The target is succinate dehydrogenase assembly factor 2 from Algiphilus.

Target sequence: MRRYTGRMTDTSIPRELRWRLRRGMKELDLVLTRWAEDCYAEASDESRQAFHALLDQEDPDLWSWLMGYRPPPPGVIADMIDDLRRYR

Starting minibinder sequence: SKAVKKAVKKFLKVMKKLAGNDKDLKKLHKEAKKFFKKVKKAGASLDDPNDPNAMKYISKVLDFVEEFDDLGGPGVEELRDAFFEILFQ

Structure prediction before any mutation:
């Protein structure tokens, strides 16, 4: 176990981001949280910003895009949806 | 669809593997098999956006993953990966 000097002893994602990941739909929360915990800290600034832009969207839209029911908006949202769908 | 059927088979295979000889986990695996058999018999589809029950089925599959974890099932992350394969065909 490593000793940390900050107020947070160990975290891979910011506390504010963790708040935004608790959206109330367990299936969506699982998809988003898994990527965030595993990938966010080491992601590029562009990918982090895209993830935040994704979190600004409405839950029904996010789900429809993730499931492939409707195409997401082209650009950073679409790229992030593709990343989430591919992440294992 | 064919891809979803393959993903469901993999999900069940992974659950059986992880359950090993644990009596409760093996029972859960049998319950999951019964569920997917009923979904198939009903002509239902987990991947059809027009099926009004699709979300209910997806939620039930995640319930199996959560119950597996609650029962102390080993390697639950592998089972979650298999769940995502069902979702993201």
């Amino acid at each position: 176990m490593r000793r940390y000097t900050g107020r947070m002893t160990d975290t891979s994602i910011p506390r504010e981001l963790r708040w935004r990941l608790r959206r109330g739909m367990k299936e969506l929360d699982l998809v988003l949280t898994r990527w965030a915990e595993d990938c966010y800290a080491e992601a590029s600034d562009e990918s982090r910003q895209a993830f935040h832009a994704l979190l600004d969207q409405e839950d029904p839209d996010l789900w429809s895009w993730l499931m492939g029911y409707r195409p997401p908006p082209p650009g950073v949202i679409a790229d992030m949806i593709d990343d989430l769908r591919r992440y294992r | 669809s064919k891809a979803v059927k393959k993903a469901v088979k993999k999900f069940l295979k992974v659950m059986k593997k992880l359950a090993g000889n644990d009596k409760d986990l093996k029972k859960l695996h049998k319950e999951a098999k019964k569920f997917f058999k009923k979904v198939k018999k009903a002509g239902a589809s987990l991947d059809d956006p027009n099926d009004p029950n699709a979300m209910k089925y997806i939620s039930k599959v995640l319930d199996f993953v959560e119950e597996f974890d609650d029962l102390g099932g080993p390697g639950v992350e592998e089972l979650r990966d298999a769940f995502f394969e069902i979702l993201f065909q």

All structures and binding outcomes here are computed predictions, with no measurements behind them.

Due to D47K and E77R, the predicted interaction is greatly reinforced. The binder's loop residue Asp47 has no steady partner, whereas Lys47 rests against target Met67 and hydrogen-bonds to its backbone. On binder helix 4, Glu77 only grazes target Arg34, but Arg77 forms a salt bridge with target Asp38 and a hydrogen bond with target Tyr87. Elsewhere, binder Leu87 reaches target Trp63, and binder Phe88 gains a backbone hydrogen bond to target Arg85. Either replacement could account for the gain, and both carry forward as the current lead.

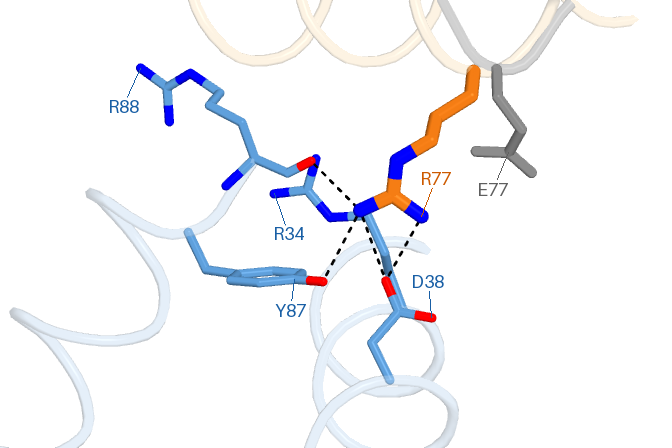
E77R beside target Arg34, Asp38, Tyr87 and Arg88, with the old side chain gray, the new one orange and target residues blue. The close-ups each come from a single predicted structure, whose polar contacts are dashed; the description keeps to bonds found in a majority of the models.

Carrying L46I, F83Y and F84L, the binder is expected to attach about as firmly as the current lead, which stays in place. Binder loop position 46 gives up only faint contacts with target Met67 and Tyr69. On helix 4, Tyr83 lies against target Leu30 as phenylalanine does, while Leu84 keeps target Leu30 but loses Val31 and Arg34. A smaller hydrophobic side chain seems adequate at 84.

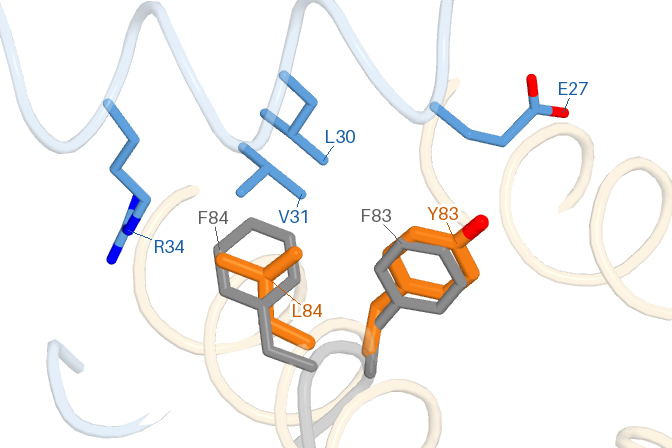
F84L and F83Y with target Glu27, Leu30, Val31 and Arg34.

The next change is N21D with F84L, and the predicted hold is neither tighter nor looser, so neither is kept. Binder position 21 has no steady target contact in either form. Leu84 this time retains only target Arg34, and binder Leu87 leaves target Trp63. Leucine again appears tolerable, although it covers only part of the patch that phenylalanine spans.

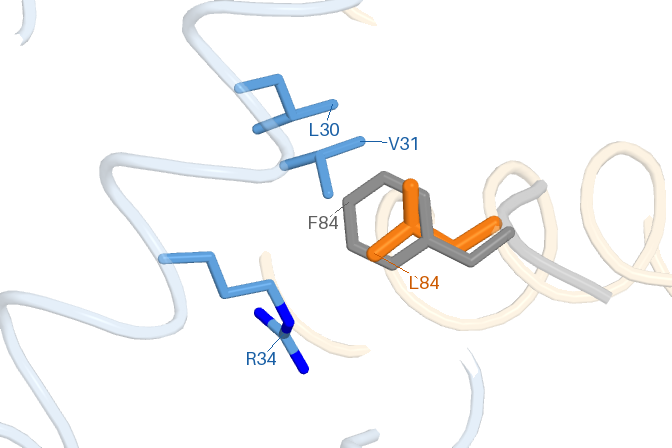
F84L with target Leu30, Val31 and Arg34.

The modeled complex suggests that L46M with F84W greatly loosens binding relative to the current lead. Binder Met46 remains as peripheral as leucine. Trp84 keeps target Leu30 and Val31 but loses Arg34. The binder also loses the packing of Lys47 on target Met67 and of Leu87 on target Trp63, along with Phe88's hydrogen bond to target Arg85. The bulky indole may shift how the binder sits, though this pair does not isolate it.

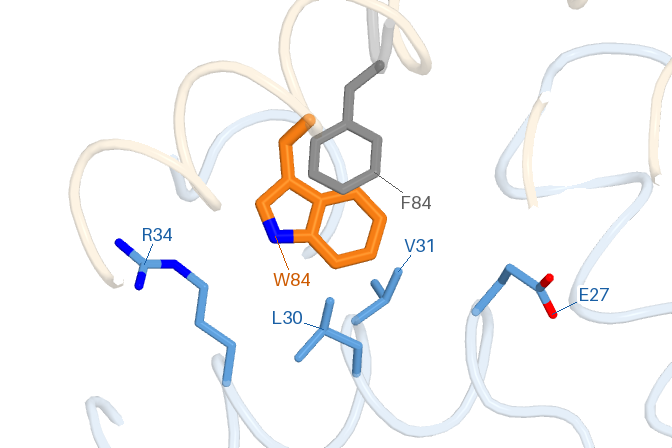
F84W with target Glu27, Leu30, Val31 and Arg34.

The L62R and Q89E form of the binder is predicted to grip less tightly. Leu62, on binder helix 3, lies against target Lys26 and Glu27. Arginine keeps that packing and pairs with Glu27, but brings positive charge close to Lys26, which loses its salt bridge to binder Glu66. That cost may outweigh the new pairing. At the binder's tip, Glu89 also drops glutamine's light touch on target Arg85.

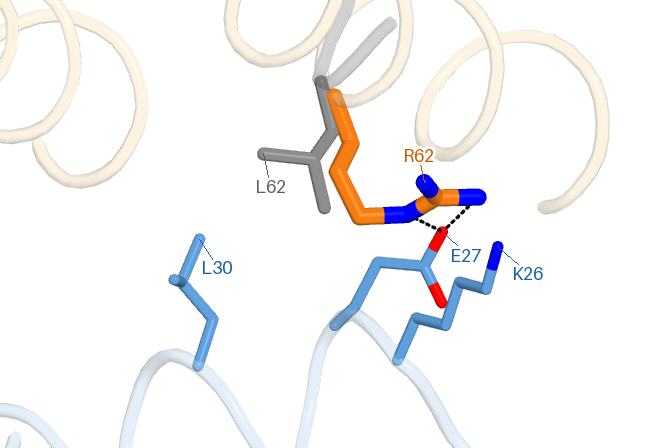
L62R with target Lys26, Glu27 and Leu30.

With S59H, the computed interaction is essentially undisturbed, and the current lead keeps serine. Both side chains hydrogen-bond from binder helix 3 to target Glu27. His59 and its neighbor Ile58 add packing against that glutamate, while binder Lys47 stops packing against target Met67. The preserved hydrogen bond may explain why the larger residue makes so little difference.

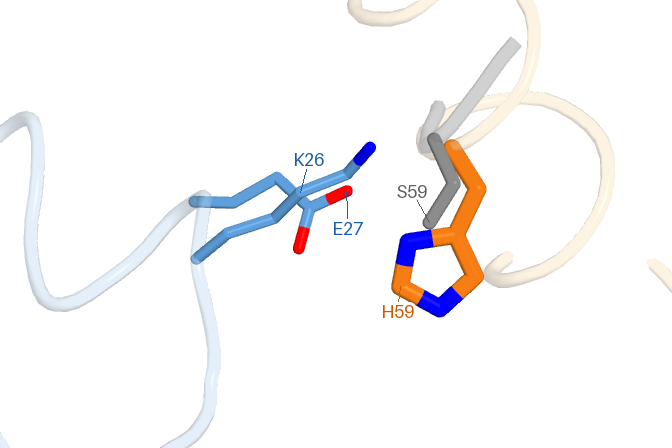
S59H with target Lys26 and Glu27.

Carrying R80K and L87V, the binder is expected to attach less firmly. On helix 4, Lys80 settles against target Leu30, which arginine only brushes, and Val87 keeps leucine's partners, target Trp63 and Met67. The contacts do not explain the decline. The shorter valine may fill its space less well, but the lysine could also be responsible.

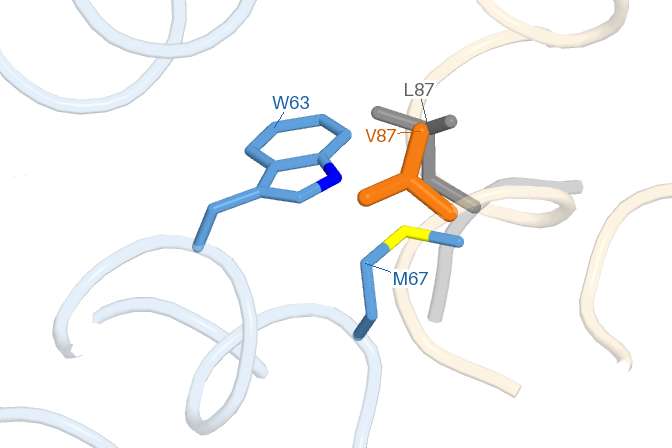
L87V with target Trp63 and Met67.

Here the change is K47V, F84G and E85Q, and the predicted hold is far looser. This mutant has no reliable modeled placement, so only the old contacts can guide us. Valine cannot make binder Lys47's side-chain hydrogen bond to target Met67. Glycine removes the ring covering target Leu30, Val31 and Arg34, and tends to destabilize helices. Binder Glu85, which only skims target Arg88, has less to lose.

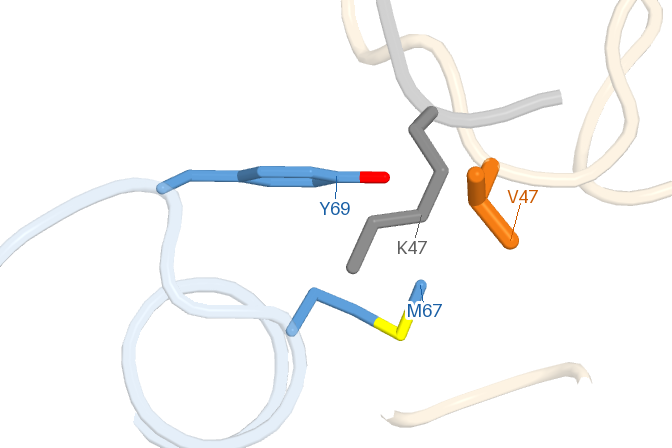
K47V with target Met67 and Tyr69.

The modeled complex suggests that L46F with M55F loosens binding. Binder Phe46, like leucine, hardly reaches target Met67 and Tyr69. On helix 3, Phe55 meets the same target residues as methionine: Met25, Glu27 and Trp63. These unchanged partners offer no clear cause, although a rigid ring might fit among them less comfortably than a flexible chain.

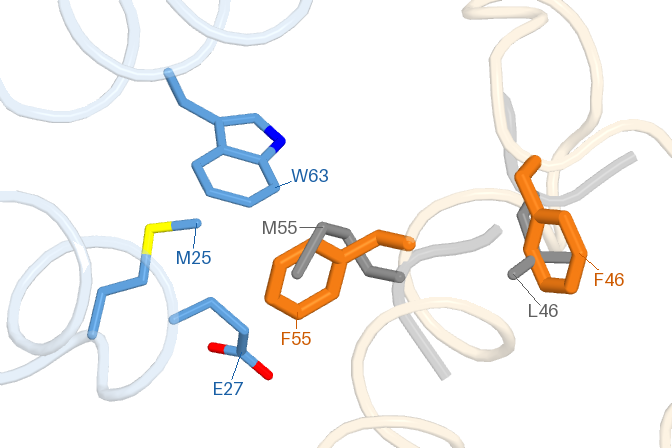
M55F and L46F with target Met25, Glu27 and Trp63.

The L62F, E85D and L87D form is predicted to grip far less tightly, and no dependable bound arrangement emerges. In the current lead, Leu87 sits against target Trp63 and Met67, a nonpolar surface where burying aspartate would probably be costly. Binder Phe62 might also crowd target Lys26 and Glu27, while Glu85 has only a marginal contact to give up. The three effects cannot be separated.

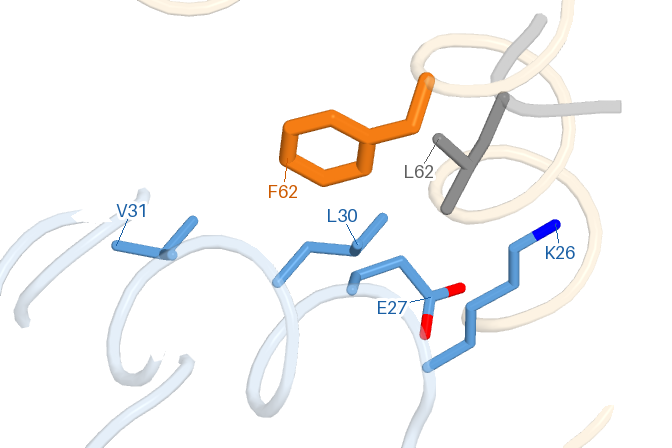
L62F with target Lys26, Glu27, Leu30 and Val31.

Due to F83W, E85D and L87I, the predicted interaction is reinforced, and all three join the current lead. Binder Trp83 extends from target Leu30 to Glu27, and Asp85 turns a glancing contact with target Arg88 into a salt bridge. Ile87 only brushes target Val31, Trp63 and Met67, a lighter contact than leucine's, while binder Ile58 gains packing on target Met67 and binder Phe84 on target Arg88. The broader ring and the new charge pair are plausible contributors, but neither is tested alone.

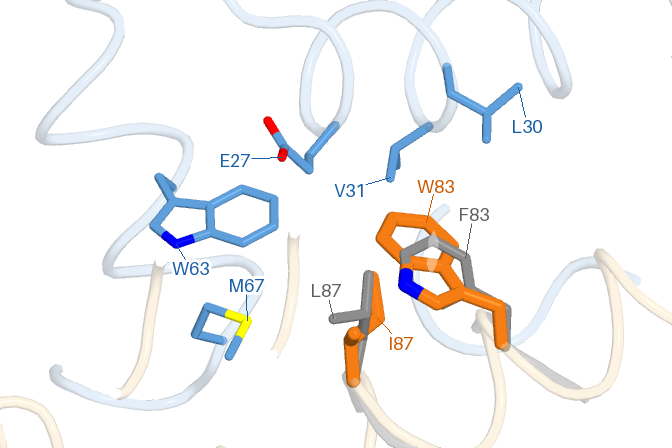
L87I and F83W with target Glu27, Leu30, Val31, Trp63 and Met67.

Carrying F84W alone, the binder is expected to attach far less firmly than the new current lead. Trp84 still meets target Leu30, Val31 and Arg34 but loses Arg88, and binder Phe88 again loses its backbone hydrogen bond to target Arg85. Easing a like-charge approach between binder Lys47 and that same Arg85 does not compensate. Here the penalty belongs to tryptophan, probably because it is too large to let the end of helix 4 seat properly.

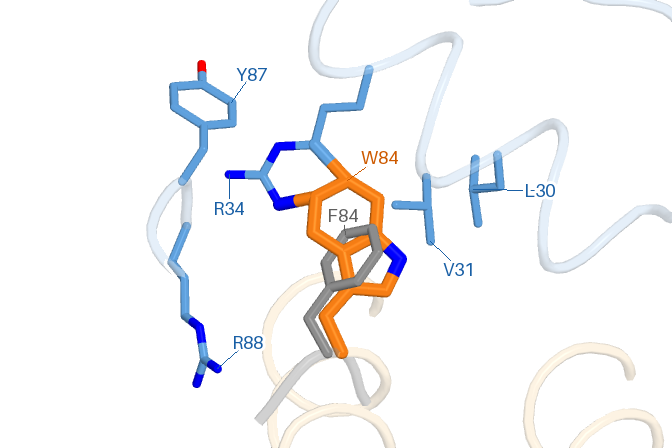
F84W with target Leu30, Val31, Arg34, Tyr87 and Arg88.

When the change is P49W with D81Y, the computed hold is far looser. In the binder's loop, Trp49 keeps proline's contact with target Tyr69 and adds Arg70. On helix 4, Tyr81 lies against target Arg34 and Arg88 but forfeits aspartate's salt bridge to Arg34, and binder Phe84 loses touch with target Arg88. The added aromatic surface apparently cannot make up for the lost charge pair, the lost rigidity of proline, or both.

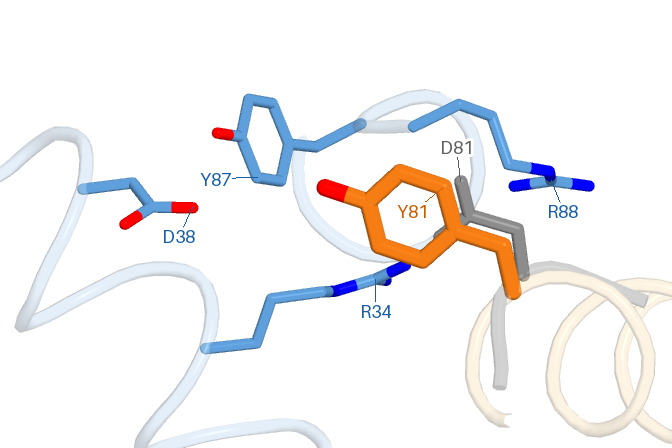
D81Y with target Arg34, Asp38, Tyr87 and Arg88.

The modeled complex suggests that F84Y with F88Y greatly loosens binding. Binder Tyr84 loses target Leu30. Binder Tyr88 trades target Val31 for Arg88, while keeping Leu66 and Arg85. Each ring thus gives up a nonpolar partner, perhaps because its new hydroxyl needs extra room and a polar environment. Either replacement could carry most of the cost.

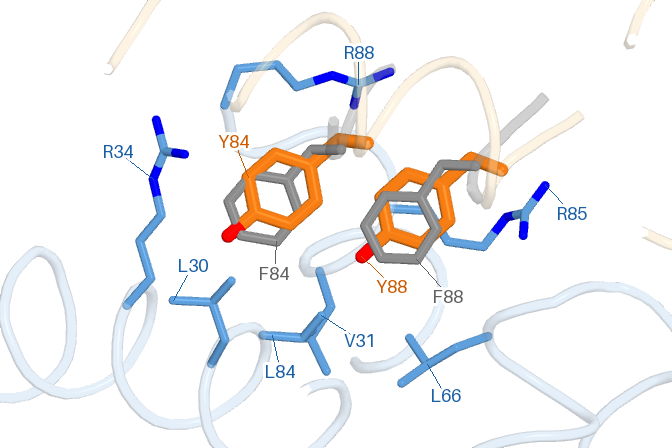
F88Y and F84Y with target Leu30, Val31, Arg34, Leu66, Leu84, Arg85 and Arg88.

The I58W and I87Y form is predicted to grip far less tightly, and its position on the target is uncertain. In the current lead, Ile58 rests on target Trp63 and Met67 from helix 3, and Ile87 skims the same residues from helix 4. Two large rings directed at one patch may simply overfill it.

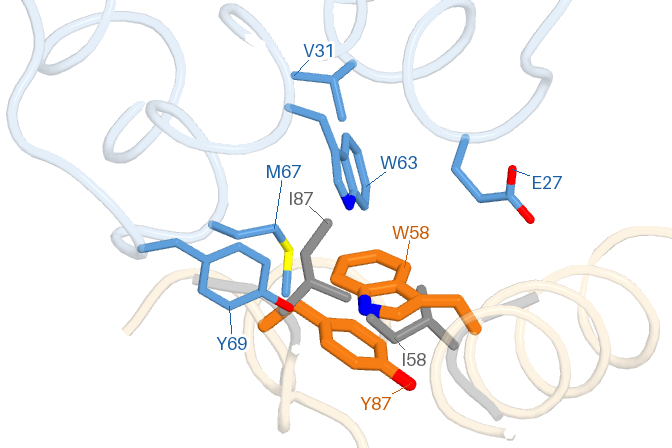
I58W and I87Y with target Glu27, Val31, Trp63, Met67 and Tyr69.

Due to P49Y, L62Q and D81P, the predicted interaction is severely undermined. Binder Tyr49 stays on target Tyr69, but Gln62 exchanges leucine's packing against target Lys26, Glu27 and Leu30 for a faint touch on Leu30. Binder Pro81 loses the salt bridge to target Arg34 and may distort helix 4. The bridges from binder Glu66 to target Lys26 and from binder Arg77 to target Asp38 also disappear, suggesting a disturbance across both helices.

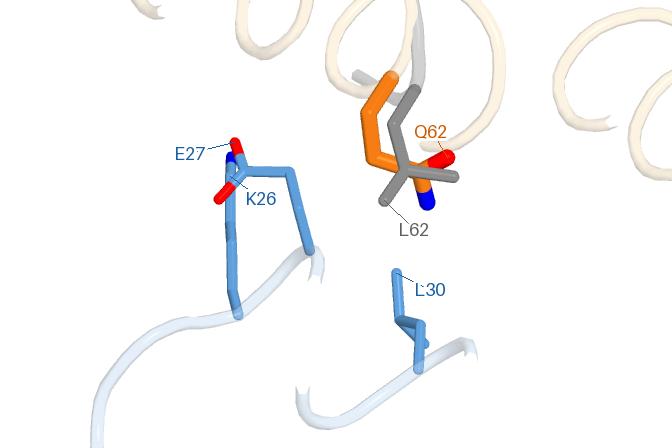
L62Q with target Lys26, Glu27 and Leu30.

Carrying R80E, the binder is expected to attach more firmly, and this mutant becomes the current lead. Glu80 preserves arginine's packing against target Leu30 and adds a salt bridge to target Arg34, while binder Arg77 gains one to target Glu37. This single replacement earns the credit, most likely because it supplies a complementary charge without sacrificing nonpolar contact.

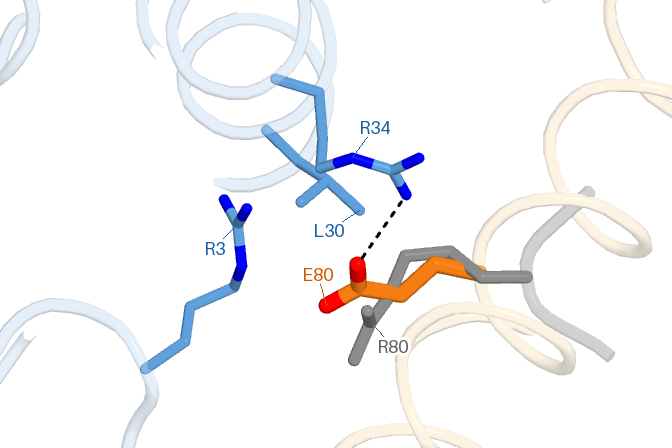
R80E with target Arg3, Leu30 and Arg34.

With the change D63L, I87V and Q89L, the predicted hold is looser. On binder helix 3, Leu63 only grazes target Lys26, with which aspartate forms a salt bridge, and neighboring Leu62 loses target Leu30. Binder Val87 settles on target Trp63 in place of isoleucine's several light contacts, and Leu89, like glutamine, scarcely meets target Arg85. The missing salt bridge is a likely cause, though valine may contribute.

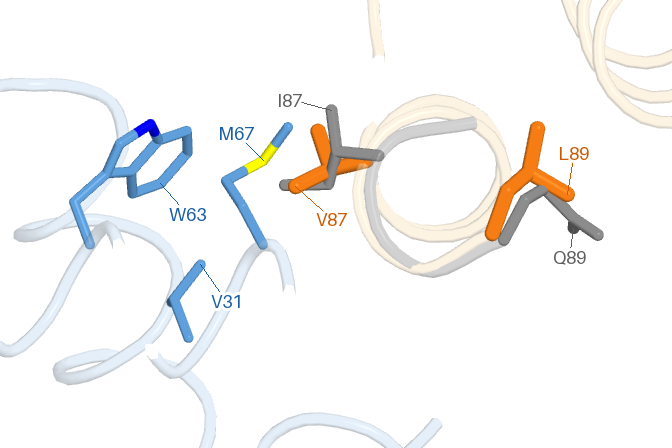
I87V and Q89L with target Val31, Trp63 and Met67.

The best design overall carries D47K, E77R, R80E, F83W, E85D and L87I. Its interface is modeled with confidence, and it is predicted to bind far better than the starting binder.

Its sequence: SKAVKKAVKKFLKVMKKLAGNDKDLKKLHKEAKKFFKKVKKAGASLKDPNDPNAMKYISKVLDFVEEFDDLGGPGVRELEDAWFDIIFQ

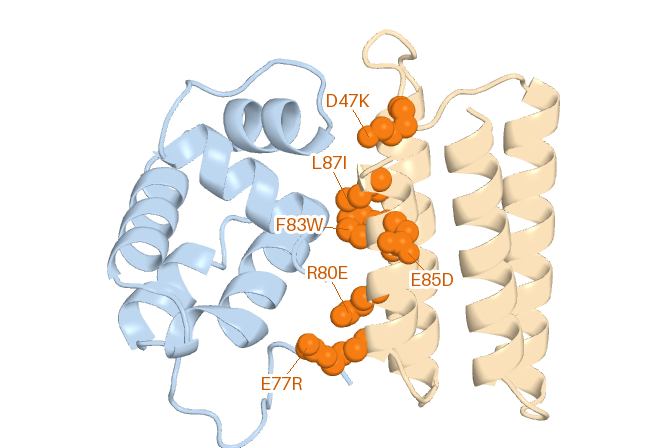
The whole final complex, with the target pale blue, the binder pale orange and side chains that differ from the start as orange spheres.

For this target, the predictions favor a closely fitted hydrophobic center on binder helices 3 and 4. Binder Met55 and Ile58 cover the region around target Trp63, binder Leu62 and Trp83 lie against target Glu27 and Leu30, and binder Phe84 and Phe88 share target Val31, with Phe88 also hydrogen-bonding through the backbone to target Arg85. Binder position 84 suits phenylalanine or leucine, and 87 does best in designs with leucine or isoleucine. Position 83 accommodates several aromatic side chains.

Around that center, the predictions favor matched polar partners: binder Glu80 and Asp81 for target Arg34, binder Arg77 for target Glu37 and Asp38, and binder Asp63 for target Lys26. Binder Lys47 donates a hydrogen bond to the backbone of target Met67, and serine or histidine at 59 provides one to target Glu27. Binder Asp85 can pair with target Arg88, although that bridge is absent from the best design's model.

The clearest thing to avoid is tryptophan at binder position 84. With less certainty, because the replacements come in groups, the predictions also disfavor glycine at 84, tyrosines at 84 and 88, larger rings at 55 and 58, replacing Leu62, valine, aspartate or tyrosine at 87, and removing the acids at 63 and 81.